# Antibody Fv designs against an IrrE N-terminal-like domain

The target is an IrrE N-terminal-like domain-containing protein from Planctomycetota.

Target sequence: MTTSTSDEFATYLHPFRQLPNLQKRVLFVLKALPPDVQQDFLGDHRFRVELDNYEPGKGWTLFMPTPGPDGGGSRCVVLKPKLDAASEAFAQYVIAHEFAHAFLRNGGWGEITDVEEAADALAATWGFCRPVA

Starting heavy and light chains, each numbered sequentially: VH: DVQLQESGPSLVKPSQTLSLTCSVTGDSISSVKLSWIRKFPGNRLEYMGYVSSSGRTYYNPSLKSRISITRDTSKNQYYLDLNSVTTEDTATYYCANRYLDYWGQGTLVTVSA VL: DIVLTQSPATLSVTPGNSVSLSCRASQSIKDYLHWYQQKSHESPRLLIKYADERMSGIPSRFSGSGSGTDFTLSINSVETEDFGMYFCQQSRDVPYTFGGGTKLEIK

Backbone model:
């Protein structure tokens, strides 16, 4: 893979320019996604990756409103700055889990009864399993 | 490098459909997302919409049901159709890539009786 | 729609002097503000992305600043090739919008 591939993702990396560890991990996960998932994200203005901490607390990400069953709505992933200090494996798992949510939101939840389990399963197919304790 | 080139008629009568083609050549951009932008007399620019490699579209609400953006993957071509034009649709029309950092040369379309 | 208001509409300058061009957004766009130059009969050319990131090949005399709603493009020691139209553009929200432009002309 060449450096020109990372240029495709520049807009998603921009929010993390002050957090180089987290930025590298976001890029790593993006590059690991299947080509059809990458193209889905790149072609959809609703997919965004943001850095924010408007609800300080114990979580690593900020929840966005769930879109309706028709598959519309937000596909934004919001990461908290403290994720920069997490281990590489854990940070990549968290990022991939959230990207799995963003991917699944395009099709809605009509057939899915446990969205967290579905996101974990999808992230696992991409190579990002929850780290063992 | 990516090259973008608009083509189509330079004169369209009111109430007709304005139809333009963007031909894409080069090795890195043509498969992701293609946008259309127009520049009116007086230097006002308007983002019209896009079509993605998967066929997903976005249209500026100001153009609503009048606009259609499509593509032909076998020809590496993208199409703009704008229905029911008026003289207010006279503009230079550009196609541009995903980040709007590569633009075609633009084509002037005049809408006149 | 997010409205971008550019000022002044026209800026006359003697080559060698410095200028500042203003762009104001109707609501916060963080740093999702980009600057373009367009010379007569040419396509727009991206100069600055994300408020302050100069594109490769753009001379260092061009710089951008600002965040939120107020943004500035600065050109130090204007050269004759710098004359033309300058537009700001926001990518915070669809539809993407452009400012009305500032014409930079020789005094």

All structures and outcomes here come from computation, and no affinity has been measured.

## The L42–H45 segment and its surroundings

The first design combines heavy K33R with light M55E, and predicted binding is stronger than at the start. In CDR-H1, heavy K33 rests against target G43, and the arginine keeps that contact while also reaching target H45. Its longer side chain and flat tip may cover more of this surface. Light 55 has no lasting target contact as either residue, although a contribution from it cannot be excluded. Both mutations are carried forward in the running best.

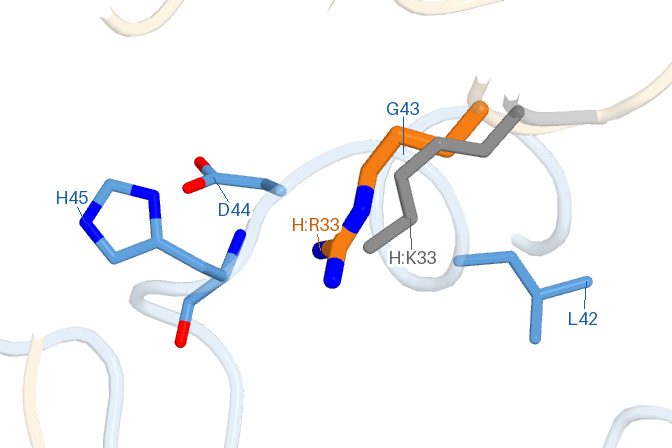
Heavy K33R beside target L42–H45, with the old side chain in gray, the new one in orange and target residues in blue. Dashes in these pictures mark polar contacts in a single prediction; a bond that most other predictions lack is treated as absent in the text.

Heavy Y50T with heavy R56H gives a large predicted loss. Both sit in CDR-H2. In the running best, heavy Y50 lies against target H45 and hydrogen-bonds to its side chain and to the backbone of G43 and H45. Heavy R56 forms a salt bridge with target D44 and a hydrogen bond with N106. The variant cannot be placed reliably on the target. Threonine probably lacks the reach, and a mostly neutral histidine would replace the salt bridge poorly. Both are dropped.

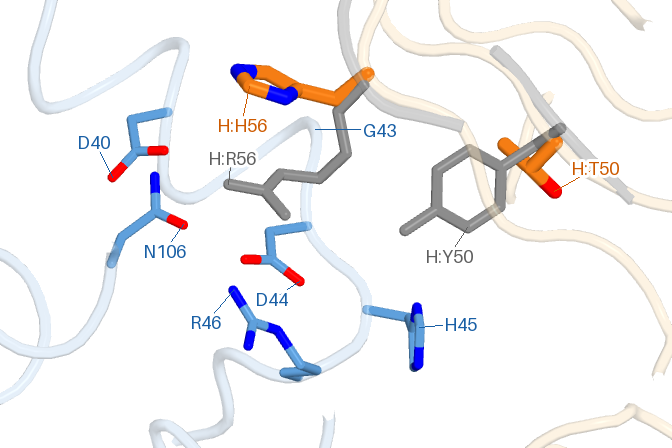
Heavy Y50T and R56H laid onto the earlier design's pose, near target D44, H45 and N106.

## The T11–H14 helix and nearby contacts

With light Y50T and light E53D in CDR-L2, the Fv is predicted to bind more weakly. Light Y50 hydrogen-bonds to target T11 and leans on H14. Threonine keeps the H14 contact and adds a hydrogen bond there, but loses T11. Aspartate gives up the hydrogen bond from light E53 to target H14 despite having the same charge, which suggests that length matters. The running best is unchanged.

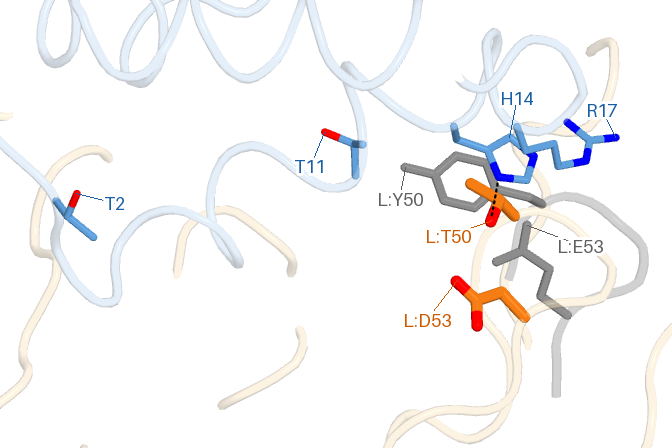
Light Y50T and E53D near target T11, H14 and R17.

Heavy R98I plus light S56P is computed to be unfavorable and is not kept. From CDR-H3, heavy R98 ties two stretches of the target together, hydrogen-bonding to Y12 and the backbone of E8 and L42 while packing against L42. Isoleucine has no side-chain donors and holds none of these contacts. Heavy R33 moves from target G43 toward L42, and heavy Y50 stops packing on target H45. Light 56 stays clear of the target, so losing the arginine is the likelier cause.

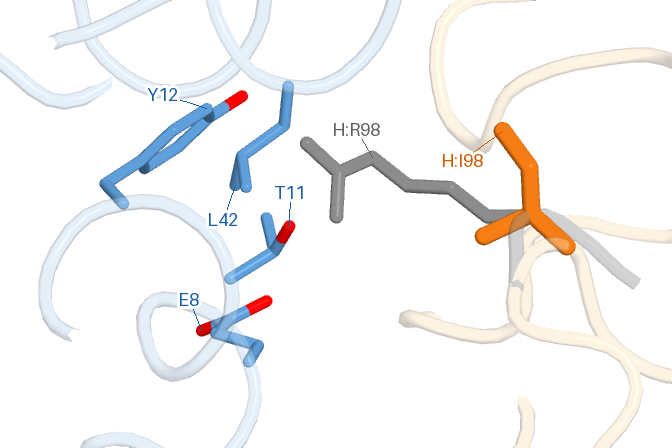
Heavy R98I among target E8, T11, Y12 and L42.

## The D44–H45 loop and the E50 strand

Heavy Y50N and heavy R56Y together are predicted to destabilize the complex severely, and are discarded. No dependable binding arrangement emerges. Asparagine can form hydrogen bonds but lacks the length and ring that heavy Y50 presents to target H45, while tyrosine at heavy 56 has no charge to pair with target D44.

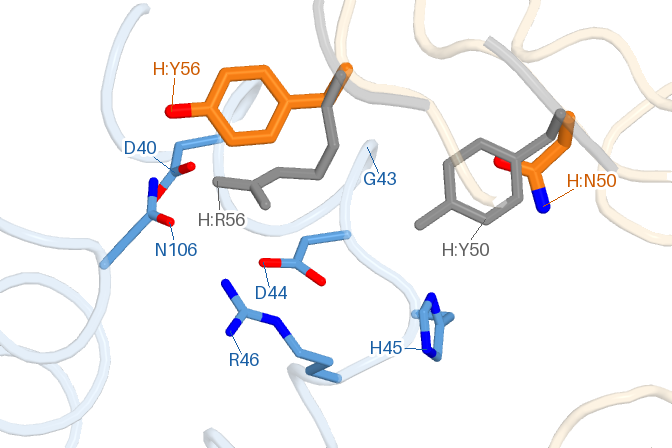
Heavy Y50N and R56Y laid onto the earlier design's pose, around target G43–R46 and N106.

Predicted binding is also much weaker with light E53Y and light V94N, so neither is retained. Light E53 hydrogen-bonds to target H14, and light V94 in CDR-L3 provides a nonpolar surface for target H45. The variant's position on the target is uncertain. A bulky ring in place of the acid could be responsible, as could a polar amide in place of the valine.

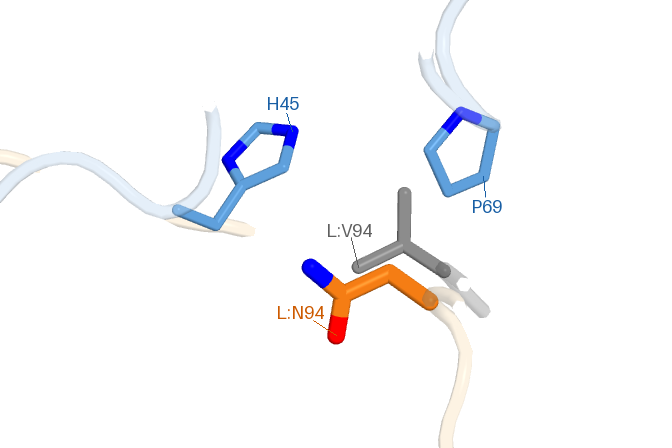
Light V94N with target H45 and P69.

Pairing heavy R56Y with light Y32P brings a predicted loss, leaving the running best in place. The tyrosine only grazes target G43–R46, without the arginine's bonds to D44 and N106. Proline in CDR-L1 removes a hydrogen bond to target E50, and neighboring light D31 no longer packs against target H14. This design still adopts a defined position despite R56Y, hinting that Y50N contributed to the larger loss when those two were combined.

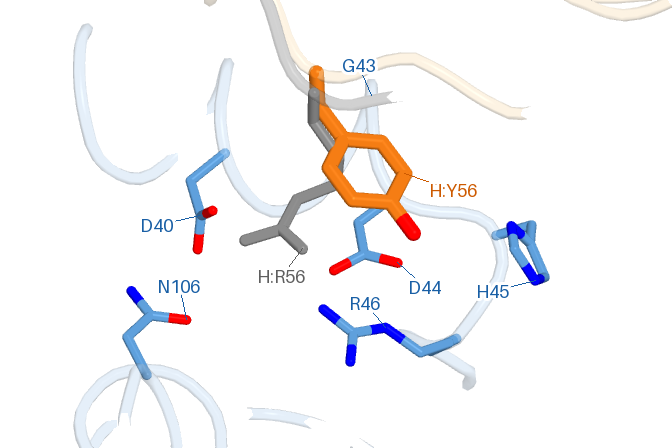
Heavy R56Y near target D44, R46 and N106.

Heavy Y50W with light K30R is computed to be highly unfavorable and is set aside. The model finds no convincing placement. Arginine keeps the charge that light K30 uses to pair with target E50 and D52, whereas tryptophan is bulkier than tyrosine and lacks its hydroxyl. All three replacements of heavy Y50 accompany large predicted losses, suggesting a specific need for tyrosine, though each comes with a second mutation.

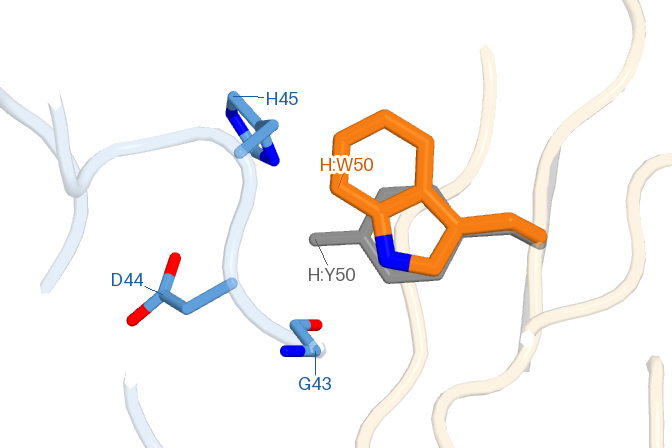
Heavy Y50W laid onto the earlier design's pose, next to target G43, D44 and H45.

The design with light K30N and light Y96L is predicted to bind more weakly than the running best and is not adopted. Neutral asparagine loses the salt bridges to target E50 and D52, and the bond from light Y32 to target E50 disappears too. Light Y96 only brushes target H45, and leucine makes no lasting contact. The missing positive charge is the more apparent explanation.

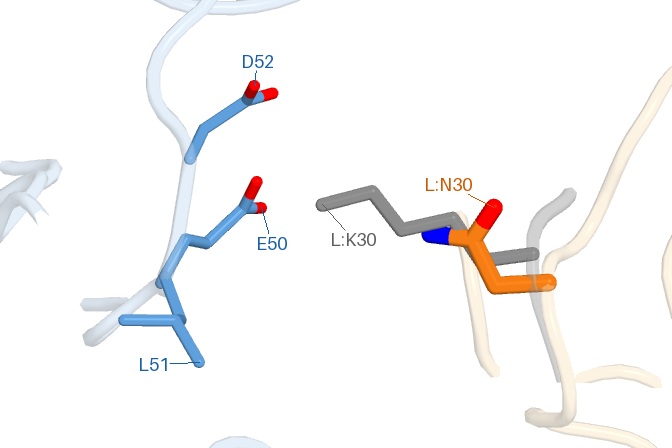
Light K30N opposite target E50, L51 and D52.

## Around E8, L42 and G43

Heavy V32T and heavy S52A yield a predicted gain and become part of the running best. Heavy V32 packs against target L42. Threonine is similar in size, but its hydroxyl hydrogen-bonds to target E8, against which it also packs. Heavy 52 sits on target G43 as either serine or alanine. Heavy R33 trades its G43 contact for a bond to the target L42 backbone, while light Y32 loses its bond to target E50. The new link to E8 plausibly helps, though neither mutation is tried alone.

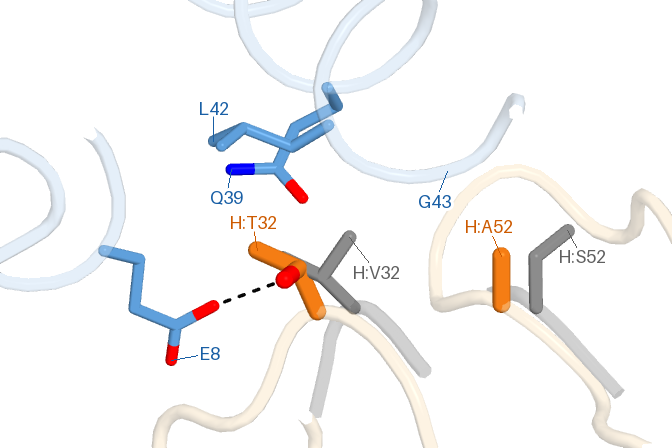
Heavy V32T and S52A near target E8, L42 and G43.

Heavy R33F combined with light D31E is predicted to destabilize the complex and is left behind. Phenylalanine rests on target G43 but cannot donate a hydrogen bond to the L42 backbone, and it loses the H45 contact. Light E31 keeps the salt bridge to target R17 and the packing on H14, without aspartate's hydrogen bond to H14. Heavy T32 also lets go of target E8, and heavy Y50 of the target G43 backbone, so the disruption appears to spread.

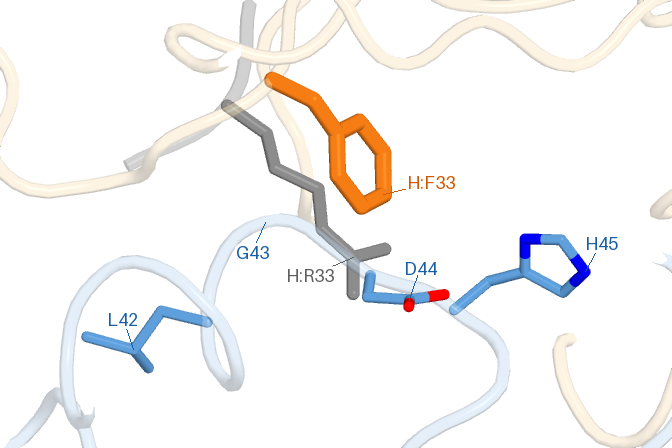
Heavy R33F alongside target L42–H45.

Predicted binding is stronger with heavy S30Y and heavy Y99N, which join the running best. Heavy S30 only skims target E8, while the tyrosine hydrogen-bonds to target S4 through its own backbone. Heavy Y99 packs on target E8 and T11 and bonds to the backbone there, whereas asparagine makes only glancing contact. Meanwhile heavy S31 gains a hydrogen bond to target E8, heavy R98 gains one to T11, and heavy R33 regains G43, though light R92 loses its salt bridge to E50. Removing the ring may let neighbors settle closer, but the contacts do not clearly explain the gain.

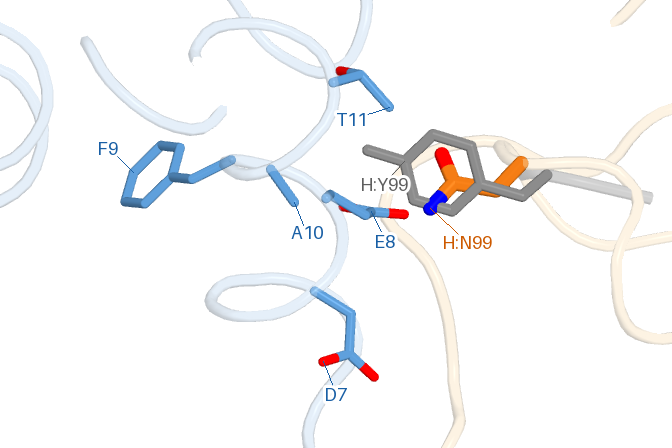
Heavy Y99N beside target D7–T11.

A predicted loss follows heavy R33Y and light Y96W, and neither is kept. Tyrosine retains only the contact with target G43, giving up arginine's hold on H45 and the L42 backbone. Tryptophan packs against target H45 more fully than light Y96 does, but the Fv shifts. Light Y50 and R92 regain bonds to target T11 and E50, while heavy S31 and T32 lose theirs to target E8. As with phenylalanine, a ring at heavy 33 seems a poor substitute for arginine.

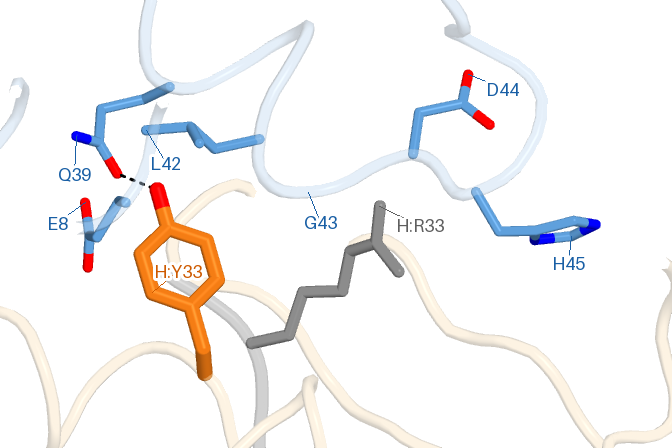
Heavy R33Y with target E8, Q39 and L42–H45.

## The R48–E50 strand

Light Y32L with light R92E leaves predicted binding about the same, so the running best stands. Light R92 sits near the like-charged target R48, and glutamate instead forms a salt bridge and a backbone hydrogen bond with it. However, leucine loses the bond from light Y32 to target E50, light K30 now lies near target R48, and heavy S31 releases target E8. These effects may cancel.

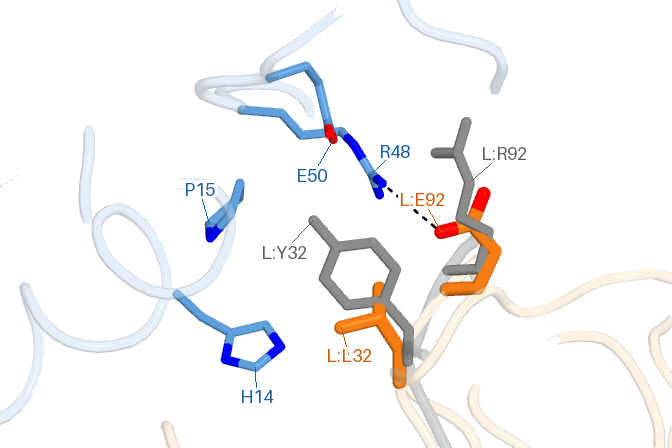
Light Y32L and R92E near target H14, R48 and E50.

## What the target wants

The overall best design carries heavy S30Y, V32T, K33R, S52A and Y99N with light M55E. It has a confidently modelled interface and is predicted to bind much more tightly than the start.

Its sequence: VH: DVQLQESGPSLVKPSQTLSLTCSVTGDSIYSTRLSWIRKFPGNRLEYMGYVASSGRTYYNPSLKSRISITRDTSKNQYYLDLNSVTTEDTATYYCANRNLDYWGQGTLVTVSA VL: DIVLTQSPATLSVTPGNSVSLSCRASQSIKDYLHWYQQKSHESPRLLIKYADERESGIPSRFSGSGSGTDFTLSINSVETEDFGMYFCQQSRDVPYTFGGGTKLEIK

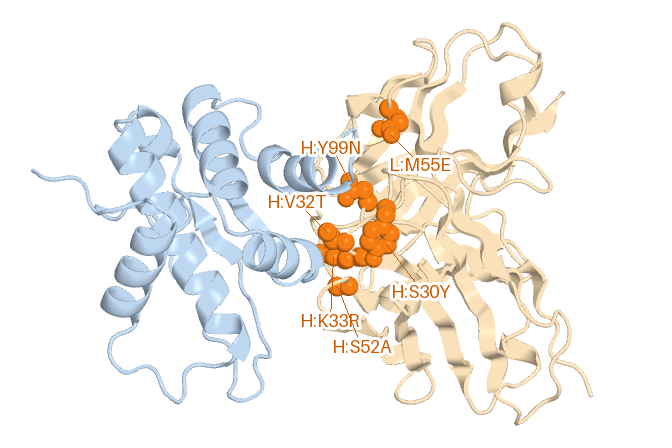
The whole final complex, with the target in pale blue, the Fv in pale orange and side chains that differ from the start as orange spheres.

Because mutations come in pairs, preferences at single positions are inferences. Around target L42–H45, the predictions favor tyrosine at heavy 50, arginines at heavy 33, 56 and 98, a small residue at heavy 52 and nonpolar valine at light 94. Target E8 suits small hydroxyl side chains at heavy 31 and 32, with tyrosine at heavy 30 and asparagine at heavy 99 favored together nearby. Target H14 and R17 suit light D31, Y50 and E53, and target E50 suits a lysine at light 30.

The predictions argue against replacing heavy Y50, putting aromatic rings at heavy 33, removing the hydrogen-bond donors of heavy R98, or neutralizing heavy 56 or light 30. They also caution against changing the length of the acids beside target H14, even when the charge is preserved.